Side-chain swaps in a nanobody against a leucine-rich repeat protein

The nanobody covers a patch of strand, loop and helix on its target, a leucine-rich repeat domain protein from Gammaproteobacteria. All structures here are modelled, and the binding effects are predicted from them rather than measured.

Target sequence: MDTALKLDTLSPLGNLKHLELLHITNLKVADESLAFVEHLRSLKELQVSNQFPTEEYAALKAKCGDVKCTHFAPYIYSGLKCSNCGSGQAMVIGKRKPFVCPDCNPKKLEKYQSQFENMVENAT

Starting nanobody: EVQLVESGGGLVQPGRSLTLSCAASGFTVSLRNMGWYRQAPGKQRELVAAIFGTTTYYADSVKGRFTISRDNAKNSIYLQMNSLRPEDTALYYCARGKSSYLDSEPDYWGQGTQVTVSS

Computed backbone of the complex, before any changes:
Amino acid sequence: MDTALKLDTLSPLGNLKHLELLHITNLKVADESLAFVEHLRSLKELQVSNQFPTEEYAALKAKCGDVKCTHFAPYIYSGLKCSNCGSGQAMVIGKRKPFVCPDCNPKKLEKYQSQFENMVENAT
Amino acid sequence: EVQLVESGGGLVQPGRSLTLSCAASGFTVSLRNMGWYRQAPGKQRELVAAIFGTTTYYADSVKGRFTISRDNAKNSIYLQMNSLRPEDTALYYCARGKSSYLDSEPDYWGQGTQVTVSS
């Protein structure tokens, strides 16, 4: 089945106090919230898709920074190459955010980096 | 072409300090996961310190003694090494990480600079 599972919210998962690993990659979440994650006291690793607003990932970095998650960053490098220069493309973290080449468009990526870091600071 | 060139190694007495430098070309260091690794003779390479954005990491063996920093205008990173001990003797490498995890495997390495701590 190519259709992802759709849920209104993941907030009930916040009661899973012994959960150590959570993967939410083939799931569409209507309320677009990751706030429940801060209640997962035993969580060590989170695997999550790029479907949530940037501020959700930034808030988790501020509150749950010791949880291993690739999306607790302004962007990630995944191996997709820039067609212009061959450099690795950065996937900007957040719903509907673009891929940006760090070598062709460094100032654009710097802007996203600054925005993310400001969000982390403000969520403290 | 990506290049990483380390400098600043040498022979020093225990308790002294050194500053290592890594000049990068072919990419922007402020936009990448950058790290310092070391390899003592007969040992595996180990991550010593890393920086990505405003986030830093230090191995327990160097925490409080070593400081990683970045100068964006010079496209360079540095390792300030204080209170050096004989066990810090190693070949020190600058490296660029593949991903946003500070402990990710590097995709580019420098040639290394030797640090020897001996009386």

Numbering runs sequentially along each chain and follows no antibody scheme. Each design is built on, and compared with, the best so far, called the reference.

1. Q: Binder L31, in CDR1, lies against target P102, P106, L109 and E110, and its backbone hydrogen-bonds to Y75 and Y77. Binder R32 touches target Y77 and hydrogen-bonds to S87. Does L31N+R32K render the binder less effective?

A: Yes, it is predicted to be less effective. Neither new residue can be placed reliably. A polar asparagine may suit the hydrophobic patch poorly, but the two swaps cannot be separated.

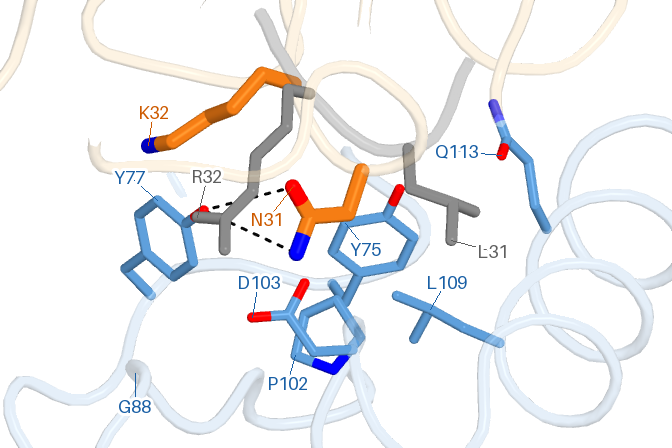
L31N+R32K, with old side chains in gray, new ones in orange and target residues, including Y77, P102 and L109, in blue. Here and below, any dashes link polar atoms that lie close in one sampled model; the text goes by what most predictions agree on, which may be fewer bonds.

2. Q: Does L31F alone, at that same proline-lined patch, undermine what the reference does well?

A: Yes, it undermines predicted binding. The pose is uncertain, though a rigid aromatic ring may be too bulky for this site.

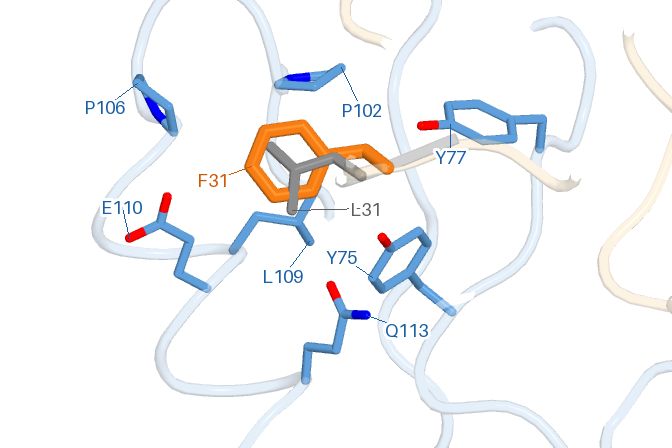
L31F beside target P102, P106, L109 and E110.

3. Q: Binder K98, in CDR3, only grazes target Y77. Rate K98R: helps, hurts, or neutral?

A: Neutral in the prediction, so the reference stays. Arginine also just brushes Y77, and keeping the charge at so marginal a contact probably changes little.

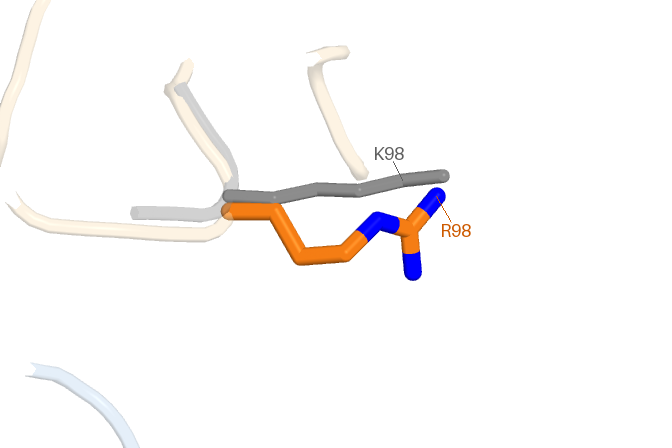
K98R, with no target residue near enough to draw.

4. Q: In CDR2, binder F52 rests on target A73, P74 and Y75, while binder T55 hydrogen-bonds to target K61. Does F52L+T55K make the binder less effective?

A: Yes, computed binding is weaker. No dependable pose emerges. Losing the ring and setting a positive charge beside target K61 are both plausible costs.

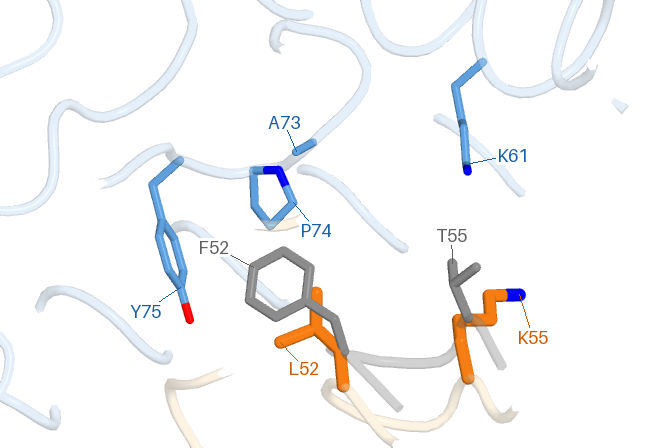
F52L+T55K near target K61, A73, P74 and Y75.

5. Q: Binder Y101, in CDR3, leans on target T70. Does Y101M undermine the reference?

A: No, it is predicted to keep pace, and the reference is unchanged. The methionine's placement is unclear, but the tyrosine ring seems dispensable.

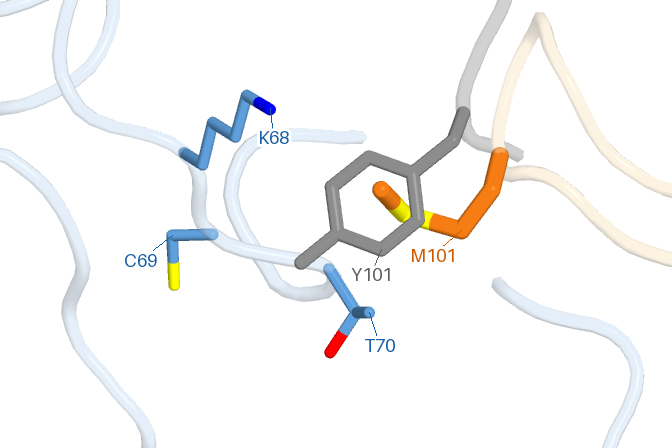
Y101M beside target K68, C69 and T70.

6. Q: Rate F52L alone, replacing the binder's ring over target A73, P74 and Y75: helps, hurts, or neutral?

A: It hurts predicted binding, even without T55K. The new contacts are uncertain, but leucine probably cannot match the broad, flat packing surface of phenylalanine.

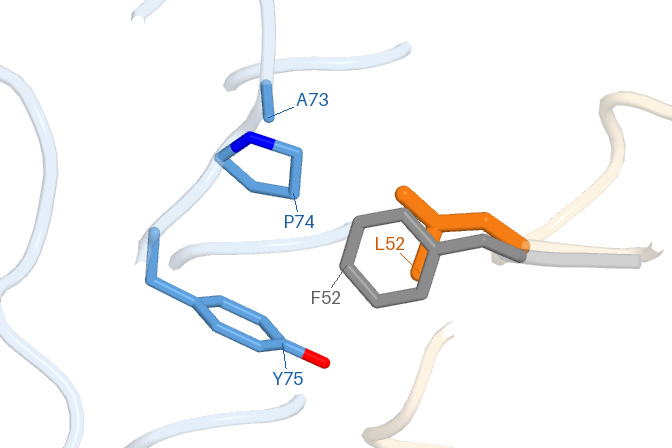
F52L beside target A73, P74 and Y75.

7. Q: Binder S100, in CDR3, hydrogen-bonds to the backbone of target Y75. Does S100A render the binder less effective?

A: Yes, it is modelled as less effective. There is no trustworthy pose, but alanine lacks a hydroxyl, so a lost bond to the target strand is a likely cause.

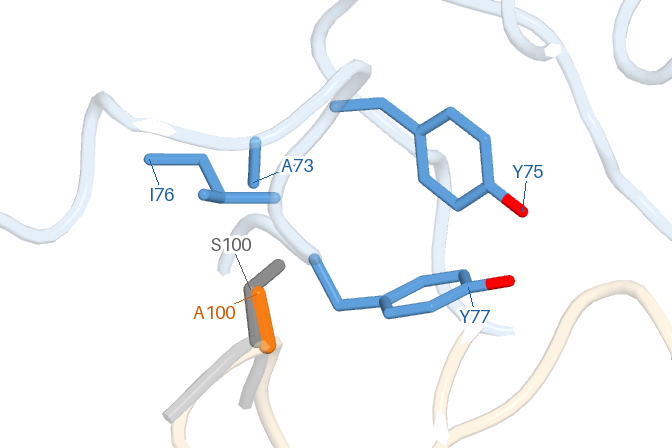
S100A near target Y75, I76 and Y77.

8. Q: Does S100M, replacing the same serine at the backbone of target Y75, undermine the reference?

A: Yes, predicted binding suffers. The geometry is again unresolved. With both a smaller and a larger nonpolar residue losing ground, a compact hydroxyl seems to be what suits this position.

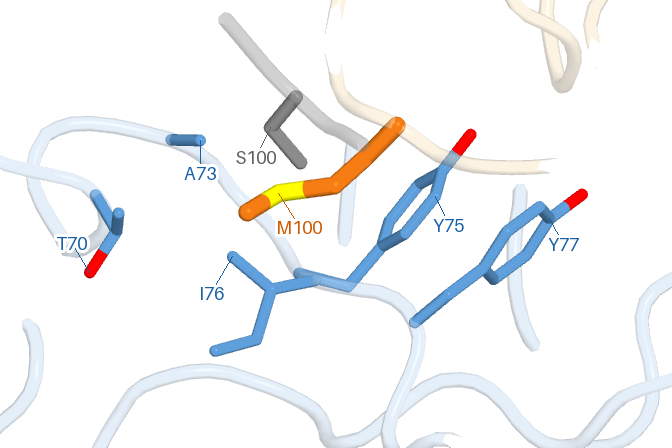
S100M near target T70, Y75, I76 and Y77.

9. Q: Binder G53, in CDR2, scarcely reaches target Q113. Rate G53F: helps, hurts, or neutral?

A: It helps greatly in the prediction, and this design becomes the reference. The ring settles against target A73, P74, Q113, F116 and E117, probably filling space between loop and helix that glycine leaves empty. Binder F52 also gains contact with target Y77, although backbone hydrogen bonds from binder S30 to target Q113 and from binder L31 to target Y75 disappear.

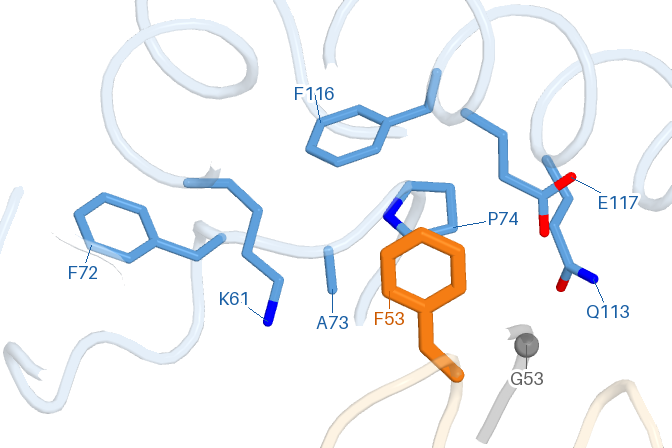
G53F among target A73, P74, Q113, F116 and E117.

10. Q: Binder R32 now forms a salt bridge with target D103, besides touching Y77 and hydrogen-bonding to S87. Does R32S make the binder less effective?

A: Yes, far less effective by prediction. Serine cannot be positioned with confidence, but being short and uncharged, it presumably gives up both the reach and the charge pairing of arginine.

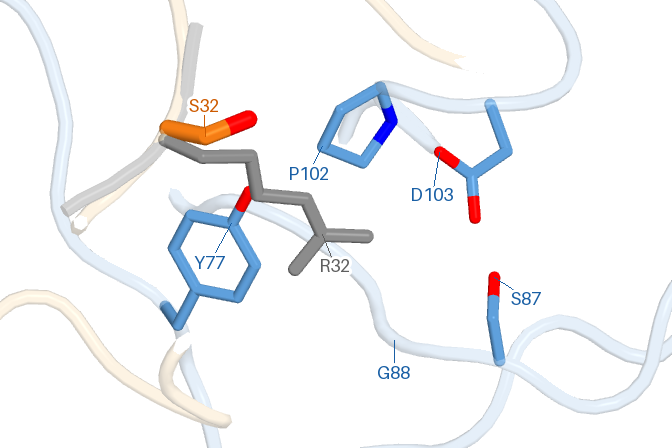
R32S near target Y77, S87 and D103.

11. Q: Binder F52 sits against target Y75 and Y77, and binder T54 skims target K61. Does F52H+T54S undermine the reference?

A: Yes, predicted binding falls sharply. Neither new residue keeps a stable contact, although the backbone of binder L31 regains its bond to target Y75. Design 6 makes the lost phenylalanine a likely contributor, but the share of T54S is unknown.

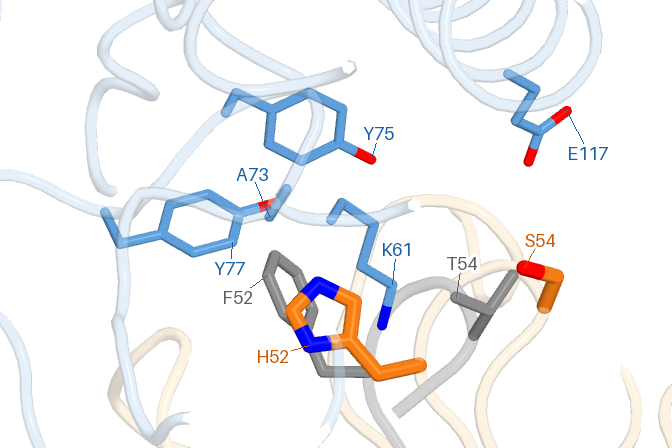
F52H+T54S near target K61, Y75, Y77 and E117.

12. Q: Binder L31 contacts target Y75, P102, P106, L109 and E110, with a backbone bond to Y77. Binder S99, in CDR3, hardly meets target Y77. Rate L31V+S99M: helps, hurts, or neutral?

A: It helps predicted binding, and both swaps join G53F in the reference. Valine still covers target P102, P106 and L109, its backbone now bonding to Y75, while methionine lies across target Y77 and P102. Binder T28 gains contact with target P106, and binder S30 hydrogen-bonds to target E110 and, through its backbone, Q113. Binder R32 loses its bond to target S87, and binder F53 leaves target A73. A smaller residue may let CDR1 reseat while methionine adds packing, but neither swap can be credited alone.

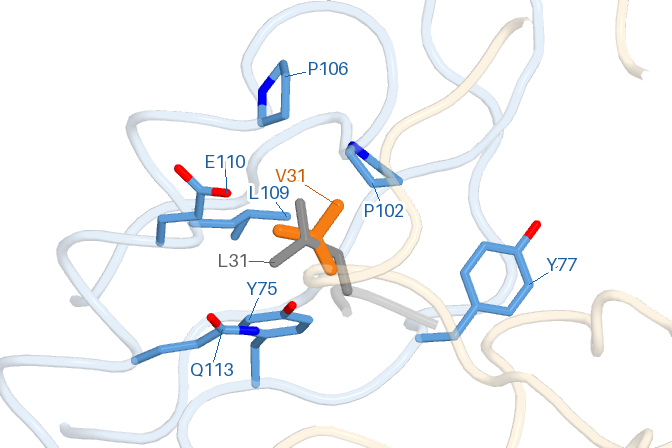
L31V among target Y75, P102, P106 and L109.

13. Q: Binder S30, in CDR1, has those hydrogen bonds to target E110 and Q113. Does S30I render the binder less effective?

A: Yes, it is computed to be much less effective. Isoleucine keeps the backbone bond to Q113 but merely rests against E110. The likely cost is replacing a carboxylate's hydrogen-bond partner with hydrocarbon.

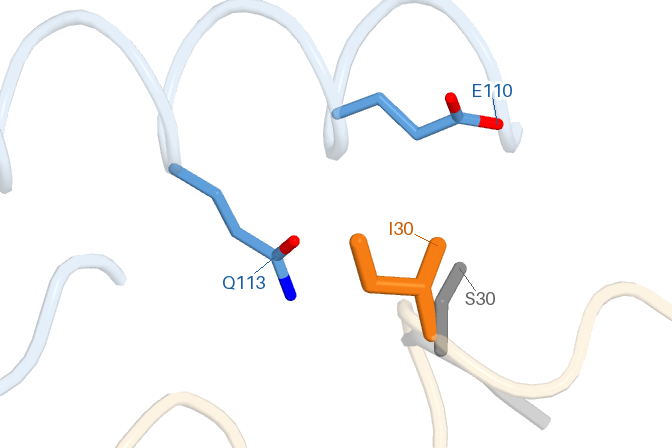
S30I beside target E110 and Q113.

14. Q: The binder's own D103, in CDR3, makes no lasting contact with the target. Does D103T undermine the reference?

A: No, it keeps pace in the prediction and is not carried forward. Threonine makes no lasting contact either, which probably explains the tie. Elsewhere, binder V31 gains a backbone bond to target Y77, binder R32 meets that same tyrosine, and binder M99 leaves target P102.

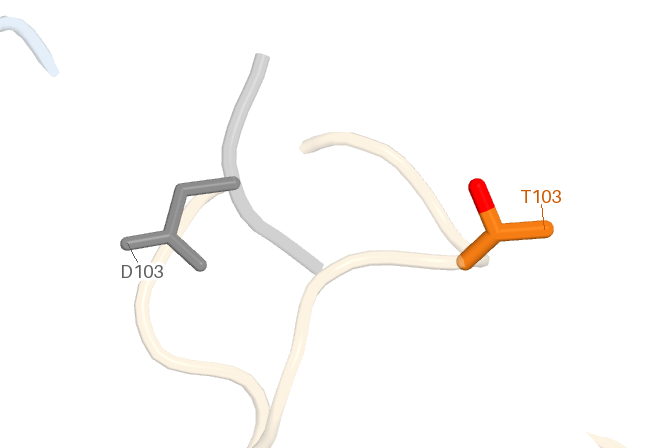
Binder D103T, with the old binder laid onto the new pose and no target residue near enough to draw.

15. Q: Binder S30 bonds to target E110 and Q113. Binder V31 covers target P102, P106 and L109, with a backbone bond to Y75. Rate S30R+V31L: helps, hurts, or neutral?

A: It hurts modelled binding. Arginine only brushes target Y75, E110 and Q113, while leucine keeps the hydrophobic contacts and moves its backbone bond to Y77. Binder T28 and M99 lose their proline contacts, though binder R32, F53 and T54 pick up target Y77, A73 and K61, respectively. Losing the serine's bonds is a plausible cause, as design 13 suggests, but the leucine may also contribute.

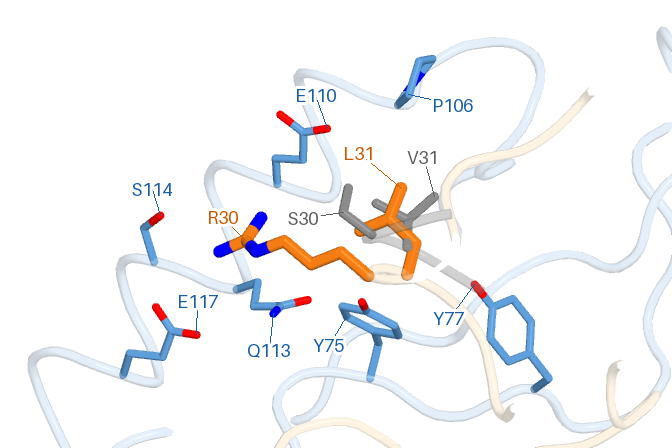
S30R+V31L near target Y75, Y77, P106, E110 and Q113.

16. Q: Binder M99 lies on target Y77 and P102, and binder S100 also touches that tyrosine. Does M99F+S100Y make the binder less effective?

A: Yes, it is expected to bind less well. Binder F99 makes only glancing contact with target Y77, although binder Y100 meets target I76 and Y77 and binder T54 reaches target E117. Neighbouring rings may fit this strand less well than a flexible chain and a small one, but their separate effects are unknown.

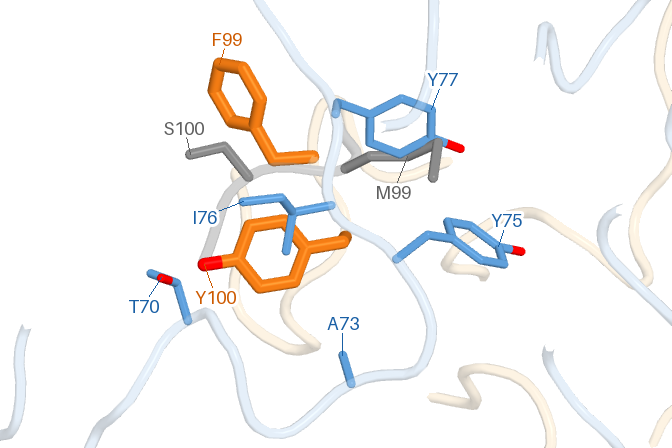
M99F+S100Y near target Y75, I76 and Y77, with the old binder laid onto the new pose.

17. Q: Binder T55 now only grazes target K61. Does T55D undermine what the reference does well?

A: No, it is predicted to build on it, and this design becomes the reference. Aspartate forms a salt bridge with target K61, the likely source of the gain. Binder V31 adds a backbone bond to target Y77, binder R32 and T54 settle against target Y77 and E117, respectively, and binder M99 leaves target P102.

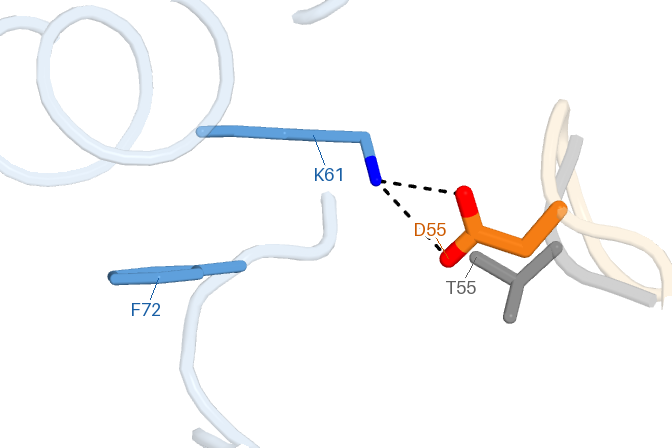
T55D beside target K61 and F72.

The best design overall carries L31V+G53F+T55D+S99M. Its interface is modelled with confidence, and it is predicted to bind far better than the starting nanobody.

Final nanobody: EVQLVESGGGLVQPGRSLTLSCAASGFTVSVRNMGWYRQAPGKQRELVAAIFFTDTYYADSVKGRFTISRDNAKNSIYLQMNSLRPEDTALYYCARGKMSYLDSEPDYWGQGTQVTVSS

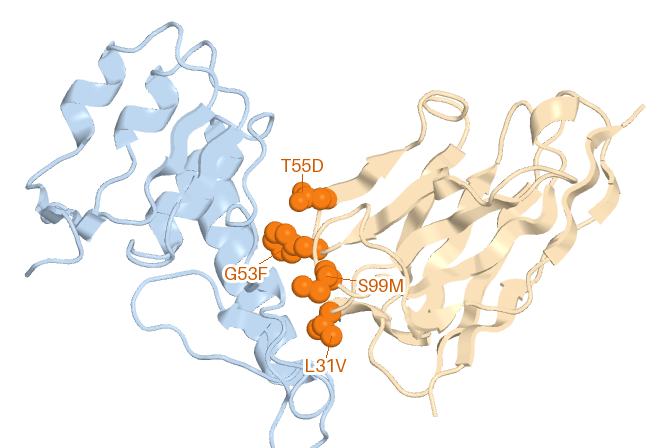
The whole final complex, with the target in pale blue, the binder in pale orange and the side chains that differ from the start as orange spheres.

In CDR1, the predictions favor serine at binder position 30 to hydrogen-bond with target E110, a modest aliphatic residue at 31 against target P102, P106 and L109, and arginine at 32 to reach target D103. In CDR2, they favor phenylalanine at 52 against target Y75, another at 53 between target P74 and the helix bearing F116, and aspartate at 55 facing target K61. In CDR3, they favor serine at 100 beside the target strand. Methionine at 99 lies on target Y77, though its predicted benefit is seen only together with valine at 31.

Binder positions 98, 101 and 103 tolerate the swaps tried. The predictions argue against a bulky residue at 30, an aromatic ring at 31, a short uncharged side chain at 32, and giving up either the phenylalanine at 52 or the small hydroxyl side chain at 100.